Side chains at the interface of a minibinder and a pyrophosphokinase

The target is 2-amino-4-hydroxy-6-hydroxymethyldihydropteridine pyrophosphokinase from Gammaproteobacteria, an enzyme of folate biosynthesis. The site considered here consists mostly of loops, together with a short stretch of helix.

Target sequence: MNSSEAIPQRDRHLVIVSVGSNIDPETNLRKARHILDNEVELLGEATVIQTEPDGYQQQPDFLNGAYLLGTTLDYEDFNQYLKQVEKRLGRVKGPIKSGPRCIDLDIIIWDGNVVHSDYTDNKHYVIQPVDELIRNHSIRLCGQ

The binder is a helical minibinder of 71 residues, with this starting sequence: QTEAERLLEALVRVVEEAQAAGGRDLPEYKRRFAEIARELEREAAKLPPPEREQLMAQGRFYGKYGFASIQ

This is the structural model for those sequences.
Amino acid sequence: MNSSEAIPQRDRHLVIVSVGSNIDPETNLRKARHILDNEVELLGEATVIQTEPDGYQQQPDFLNGAYLLGTTLDYEDFNQYLKQVEKRLGRVKGPIKSGPRCIDLDIIIWDGNVVHSDYTDNKHYVIQPVDELIRNHSIRLCGQ
Amino acid sequence: QTEAERLLEALVRVVEEAQAAGGRDLPEYKRRFAEIARELEREAAKLPPPEREQLMAQGRFYGKYGFASIQ
Repeated sequence: MNSSEAIPQRDRHLVIVSVGSNIDPETNLRKARHILDNEVELLGEATVIQTEPDGYQQQPDFLNGAYLLGTTLDYEDFNQYLKQVEKRLGRVKGPIKSGPRCIDLDIIIWDGNVVHSDYTDNKHYVIQPVDELIRNHSIRLCGQ
Repeated sequence: QTEAERLLEALVRVVEEAQAAGGRDLPEYKRRFAEIARELEREAAKLPPPEREQLMAQGRFYGKYGFASIQ
């Protein structure tokens, strides 16, 4: 963009967000994807995988995935946006922290920086979909 | 904390008690669970549909998987 009426150069962030669900997971992942596709820049999505619960075992298996997104929001505002998406999908506090839930949306990679311990702790349900996006979109990780 | 959230916690406690009992009195624990679950349904009906659906789904899963884990 280089006209005299040019739109200001945007400070676009590239973000990888992990997604998980074990309450009506196909539907809730579809709803989450639809919201993100309509409200932020959806640049890619990972293959969805089925995983056993981590922590609390007495619940259904999860579907897990990840999205490559673009946003002009800073980290704090984007994180709050994702929390509001979870609320819009009906997420409520359960009595068990790692128990059944309709949706989790967590920022994992922010502008090439790993910002979530699930990645550094090698949680399979995060690593596999996130690494797929890193590989397929040639994303360079900082400090590695 | 809403009354629906308190009732969901009570469902978990019944399952935990049943697990600690190792299968003793399982029919009575299941009756107590069902009684609380009916009360949860009434309270959850007061909430917006997405939240109601989530609370009811959680309750069903705690019962299904929690009681199934008892040998």

On the target, the site takes in the helical residues K87 to L89 and the loop residues N22, I23, Y56, Q58 to P60, G90 to I96, P100 and C102. Every structure here is predicted, and every binding outcome is inferred from those structures without measurement. Each mutant is made from the running best, initially the starting design, and compared with it.

The first mutant changes Y to H at position 65, in helix 3 of the binder. The starting design has no reliable placement on the target, so none of its residues can be assigned contacts. For this variant, predicted affinity falls relative to the running best. Histidine is smaller and more polar than tyrosine, but the mutant's placement is also uncertain and offers no structural explanation.

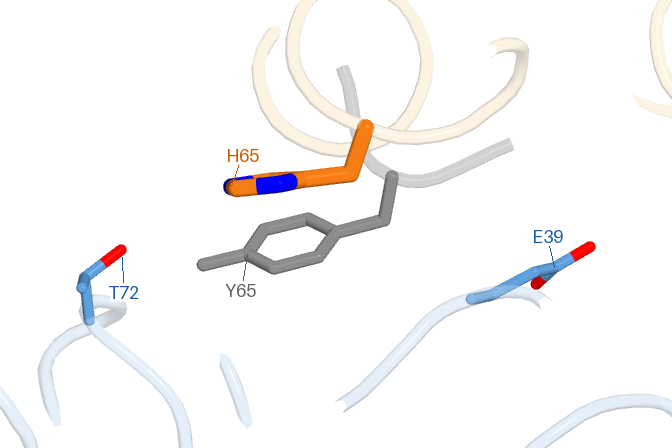
Y to H at position 65 with target E39 and T72, the old binder overlaid on the new pose; the old side chain is gray, the new one orange and target residues blue. Throughout, dashed lines are the polar contacts of just the one model drawn; some don't hold up in repeat predictions, and the text doesn't count them.

Also in helix 3, a mutant changes Q to H at position 58, where the binder's glutamine has no established partner. According to the prediction, this variant binds worse than the running best. A ring replaces a flexible amide side chain, but without a dependable pose the cause stays open.

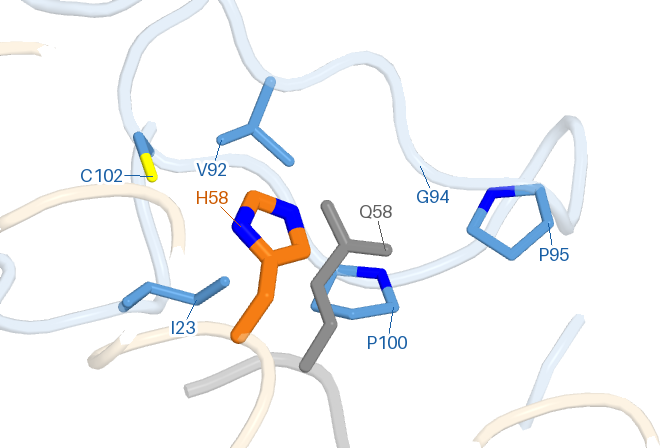
Q to H at binder position 58, with target I23, V92, P95 and P100.

The next mutant pairs E to V at position 9, in helix 1, with E to T at position 51, in helix 3. Neither glutamate has known contacts. The likely effect is that binding gets weaker. The pose remains unresolved. Both new residues are beta-branched and generally suit helices less well than glutamate, so either could contribute.

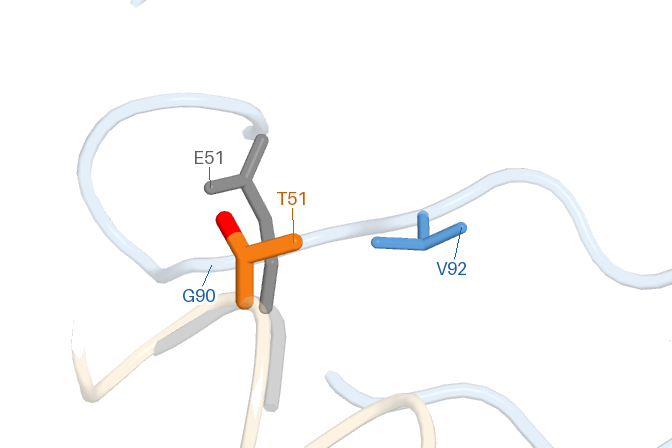
E to T at position 51, with target G90 and V92.

Changing E to D at position 5 shortens a helix 1 side chain of unknown contacts while keeping its charge. The prediction here is that the variant binds the target worse. No trustworthy interface emerges, though aspartate's lower helix propensity is one possible cause.

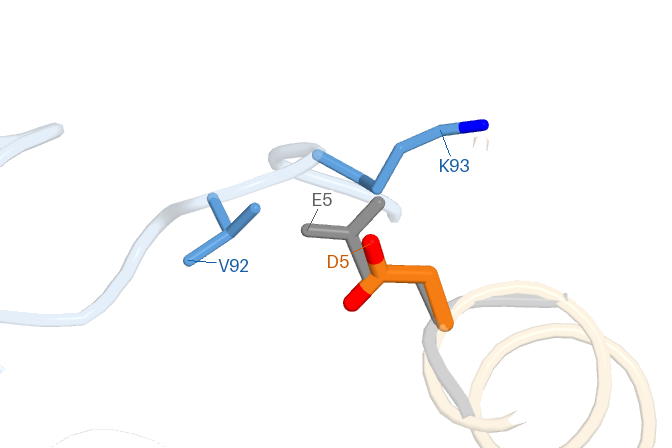
E to D at position 5 with target V92 and K93, the old binder overlaid on the new pose.

Two helix 3 substitutions come together, E to Y at position 51 and Y to I at position 62, again with no defined contacts beforehand. This variant's engagement with the target likely fades. Neither new side chain can be located with confidence, and their effects cannot be separated.

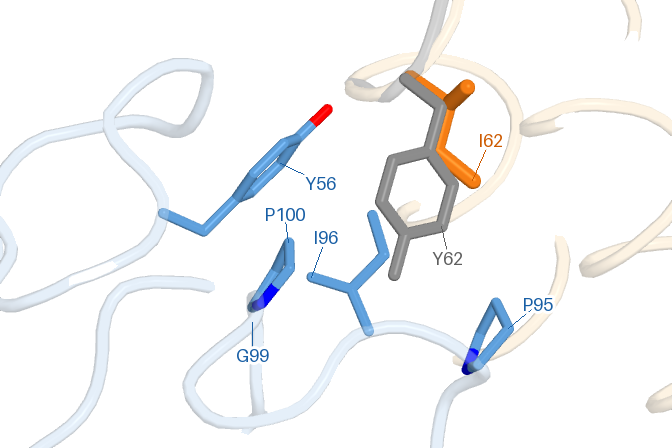
Y to I at position 62, with target Y56, P95, I96 and P100.

Another pair is L to G at position 8, in helix 1, and Y to R at position 65, both replacing residues whose partners are undetermined. With these substitutions, the binder's predicted affinity falls. The docking is still uncertain. Glycine may loosen the helix, or arginine may be a poor stand-in for an aromatic ring.

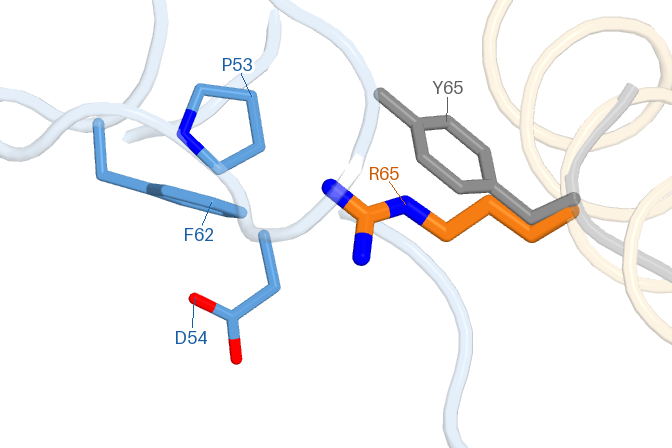
Y to R at position 65 with target P53, D54 and F62, the old binder overlaid on the new pose.

Substituting F to E at position 61 puts a charge in place of a helix 3 ring with no assigned contacts. For this variant, computed affinity drops below that of the running best. There is no firm pose to interpret, although a carboxylate would be costly in nonpolar surroundings.

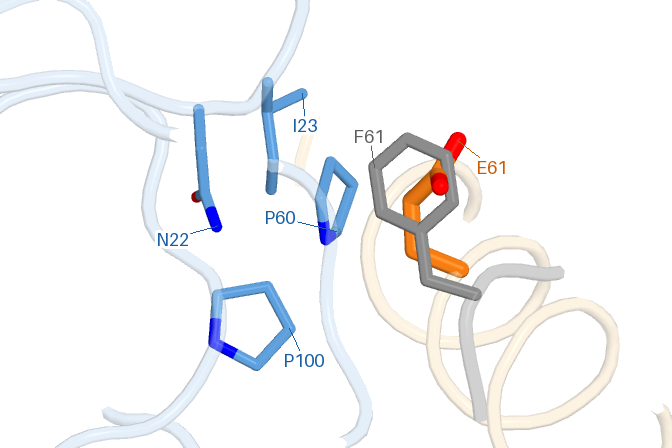
F to E at position 61, with target N22, I23, P60 and P100.

The same phenylalanine, its partners still unknown, gains a hydroxyl in the substitution F to Y at position 61. According to the prediction, the variant binds about as well as the running best. Its placement is no clearer, and the starting design is retained.

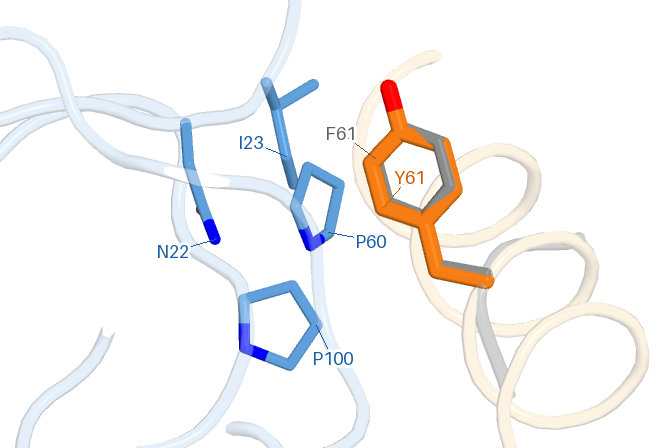
F to Y at position 61, with target N22, I23, P60 and P100.

The next mutant changes Q to S at position 54, shortening a polar helix 3 residue with no assigned contacts. The likely effect is that binding gets far stronger. The binder now takes a well-defined pose, in which S54 hydrogen bonds to the backbone of target G90 and packs against target C102. A short side chain plausibly lets the helix approach the loop closely, where glutamine would need more room. This mutant becomes the running best.

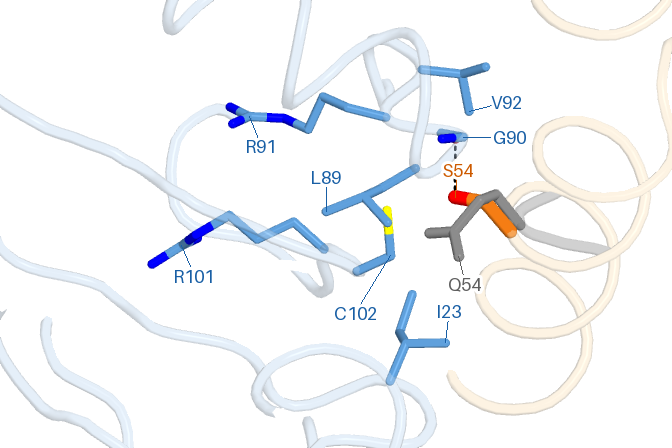
Q to S at position 54, with target I23, G90, V92 and C102.

In this background, Y to L at position 62 replaces a ring that rests against target Y56, P95, I96 and P100. The result is much worse predicted binding. The mutant no longer has a reliable pose. Aromatic faces pack well against proline rings, and leucine probably cannot supply the same broad, flat surface.

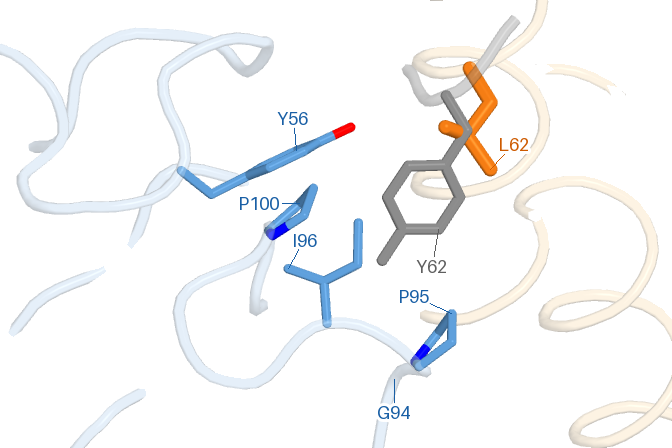
Y to L at position 62, overlaid on the earlier pose, with target Y56, P95, I96 and P100.

Changing F to S at position 61 removes the neighboring ring, which touches target I23, P60 and P100. The variant's engagement with the target likely remains steady. Serine reaches only P100, which suggests that phenylalanine gains little from its additional contacts, perhaps because it fits them awkwardly. The running best is unchanged.

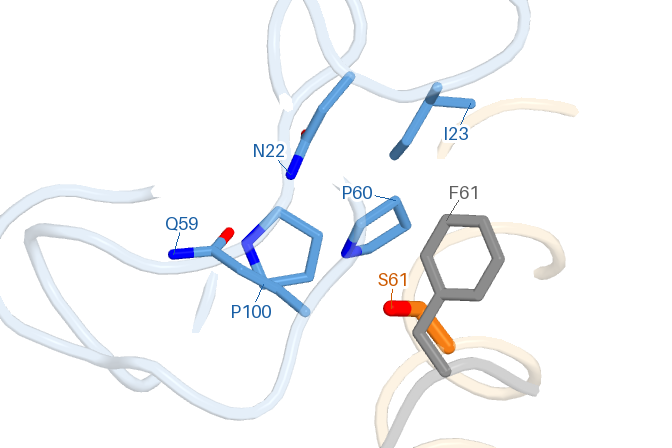
F to S at position 61, with target I23, Q59, P60 and P100.

The substitution Y to H at position 65 is now made alongside the binder's S54, with the tyrosine lying against target Q58, Q59 and P60. With histidine, predicted affinity falls sharply. The binder's placement becomes uncertain, and a reasonable inference is that the smaller, more polar ring covers this loop less effectively.

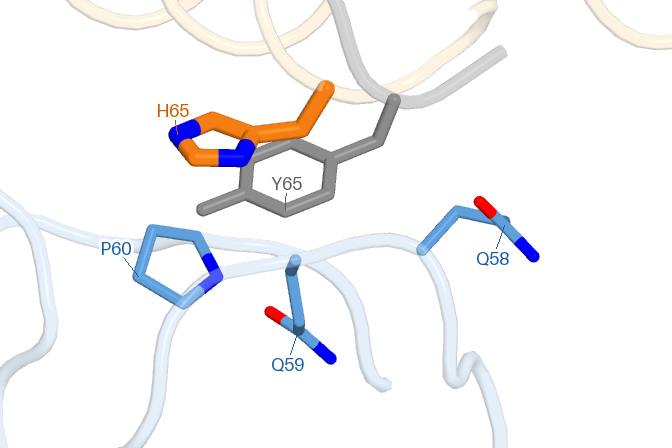
Y to H at position 65, with target Q58, Q59 and P60.

A double mutant combines E to R at position 9 with E to V at position 51. The binder's E9 lies against target P95, and its E51 against target G90 and V92. For this variant, predicted affinity falls far below that of the running best. No dependable pose remains. The charge reversal, the beta-branched residue in helix 3, or both could be responsible.

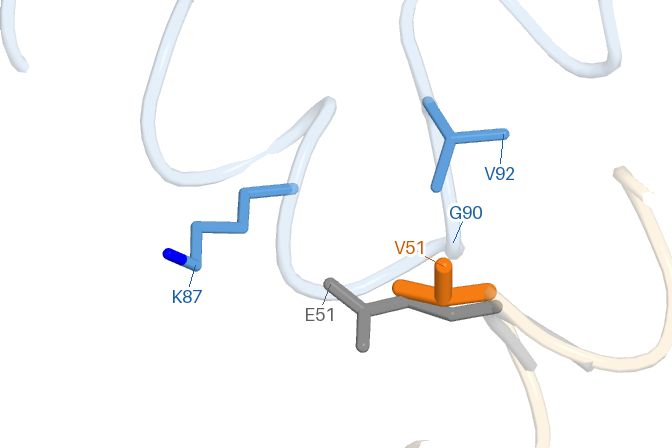
E to V at position 51, overlaid on the earlier pose, with target K87, G90 and V92.

The substitution A to W at position 57 enlarges a helix 3 residue whose methyl group meets target I23. According to the prediction, this variant binds far worse than the running best. It cannot be placed with confidence. The helix probably passes too close to the target here to accommodate an indole ring.

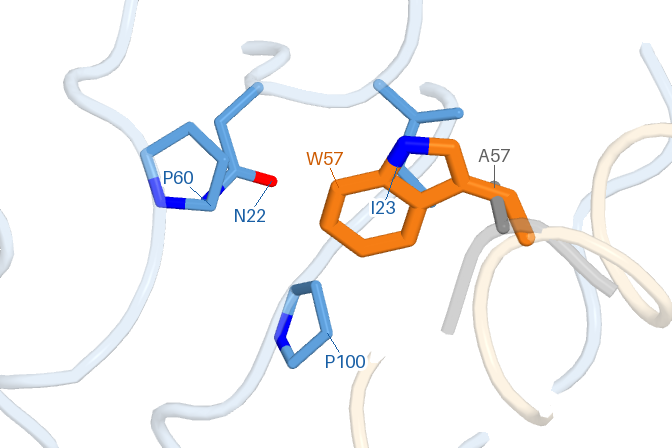
A to W at position 57, with target N22, I23, P60 and P100.

Next, F to I at position 61 puts a branched aliphatic group in place of the ring that touches target I23, P60 and P100. The likely effect is that binding gets much stronger. Isoleucine keeps those partners and also reaches target Q59. A compact hydrophobic shape seems to suit this spot, which would explain why neither the bulky tyrosine nor the small serine helps and why the charged glutamate hurts. The new running best carries S54 and I61.

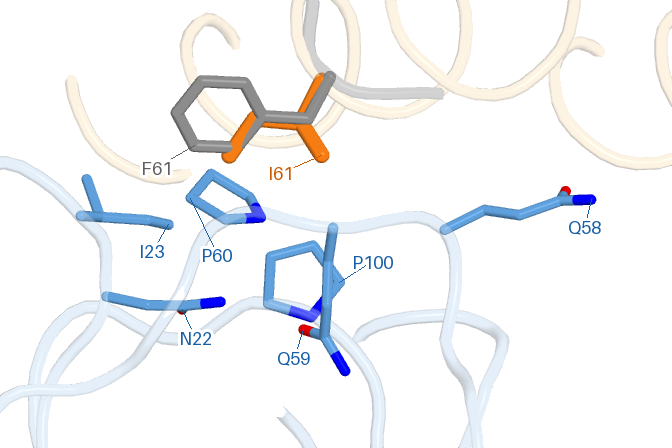
F to I at position 61, with target I23, Q59, P60 and P100.

Another mutant joins A to V at position 4, in helix 1, with L to A at position 55, in helix 3. The alanine has no consistent target contact, while the leucine presses against target V92. Here the prediction is that the variant binds better. Both new side chains only graze V92. Elsewhere, binder E5 gains packing against target K93 and binder S54 recovers its contact with target C102, while binder Y62 loses target Y56 and I96. Shifting bulk between the helices may let the binder settle differently, but neither substitution can be credited alone. Both are carried forward.

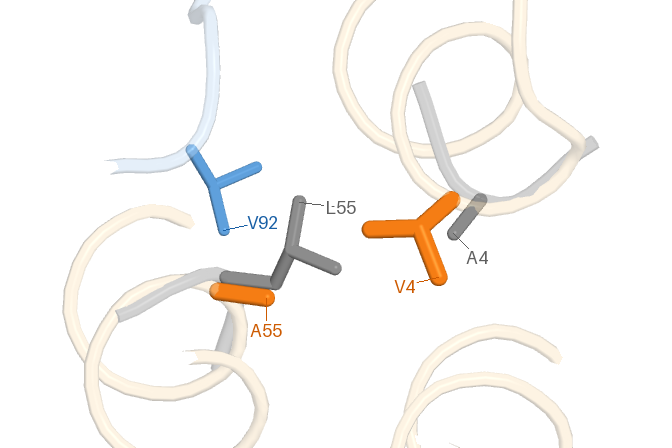
A to V at position 4 and L to A at position 55, with target V92.

Changing P to E at position 50 replaces a residue early in helix 3 that just brushes target R88, L89 and G90. The variant's engagement with the target likely stays about level. Glutamate packs against L89 but forms no salt bridge with the basic residues nearby, so its charge apparently adds little. The running best keeps proline.

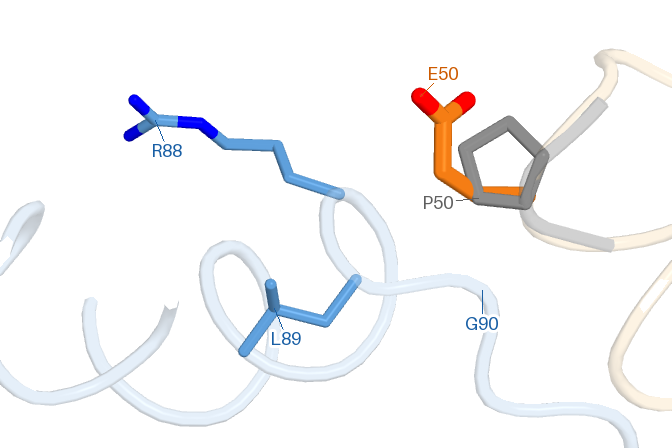
P to E at position 50, with target R88, L89 and G90.

The next pair is L to I at position 8 and Y to S at position 65. The leucine contacts target P95, and the tyrosine spans target Q58, Q59 and P60. With these substitutions, predicted affinity falls steeply. Isoleucine still meets P95, while serine touches only target Q58, hydrogen bonding to its backbone. Binder Y62 regains target Y56 and I96, and binder V12 loses target I96. The missing tyrosine ring is the likelier cause, given the histidine results at that position, although the isoleucine may share responsibility.

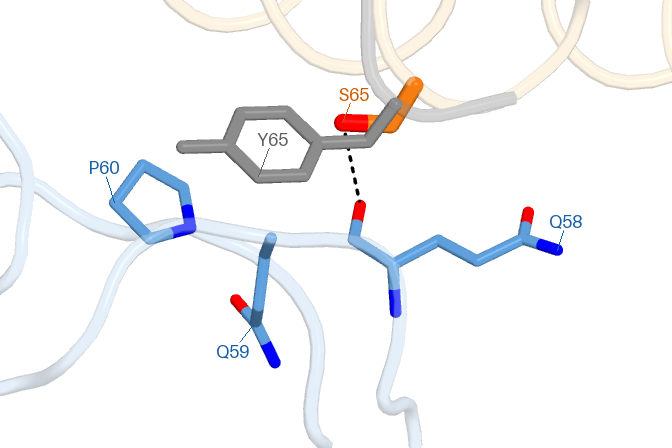
Y to S at position 65, with target Q58, Q59 and P60.

A further mutant removes two negative charges, through E to A at position 28 and E to Q at position 51. Binder E28, in helix 2, makes no lasting contact, whereas E51 now forms a salt bridge with target K87 and lies against target G90 and V92. For this variant, predicted affinity stays about level with the running best. The alanine likewise has no regular partner, and the glutamine keeps the packing while hydrogen bonding to the backbone of K87. The salt bridge therefore seems replaceable, unless the two substitutions offset each other. Neither is kept.

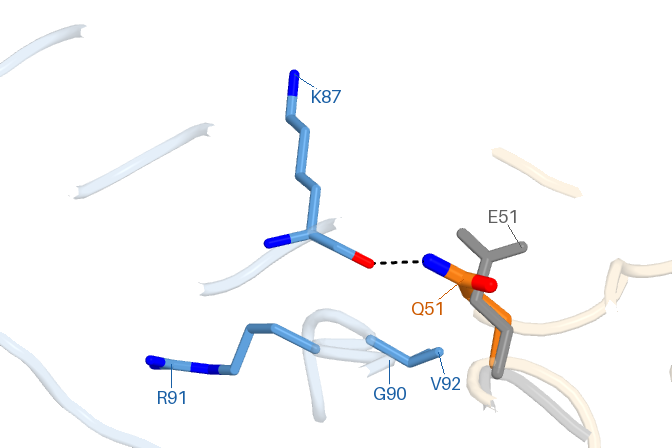
E to Q at position 51, with target K87, G90, R91 and V92.

The best design overall carries A to V at position 4, Q to S at position 54, L to A at position 55 and F to I at position 61. It is predicted to bind far better than the starting design, with a confidently modelled interface.

Its sequence is: QTEVERLLEALVRVVEEAQAAGGRDLPEYKRRFAEIARELEREAAKLPPPERESAMAQGRIYGKYGFASIQ

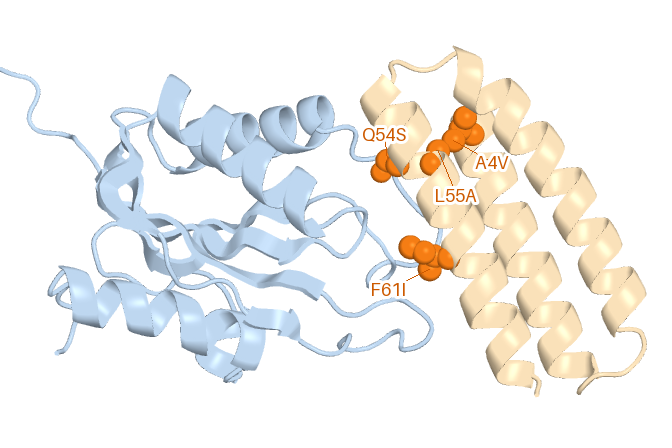
The whole final complex, with the target pale blue, the binder pale orange and the side chains that differ from the start as orange spheres.

Against this target, the predictions favor a binder that lays helix 3 close along the loops, with small side chains where the approach appears tight. Serine at position 54 bonds to the backbone of target G90, and alanine at position 57 meets target I23. Farther along, they favor a compact hydrophobic isoleucine at position 61, among target I23, Q59, P60 and P100. Tyrosine is preferred at position 62, against target P95 and P100, and at position 65, across target Q58 to P60.

Polar contacts and helix 1 complete the modelled interface. Binder Q58 hydrogen bonds to the backbone of target V92, while binder Q19 and S69 bond to the target's own Q58. Position 51 appears to accept a long polar side chain, either glutamate or glutamine, beside target K87. From helix 1, L8, E9 and V12 gather around target P95, and E5 rests on target K93. Valine at position 4 and alanine at position 55 are favored as a pair near target V92.

The predictions argue against bulk at binder positions 54 and 57, a negative charge at 61, histidine at 58, aspartate at 5, and smaller replacements for either interface tyrosine. In general, they favor side chains sized to fit these proline-rich loops, supported by hydrogen bonds to the exposed backbone.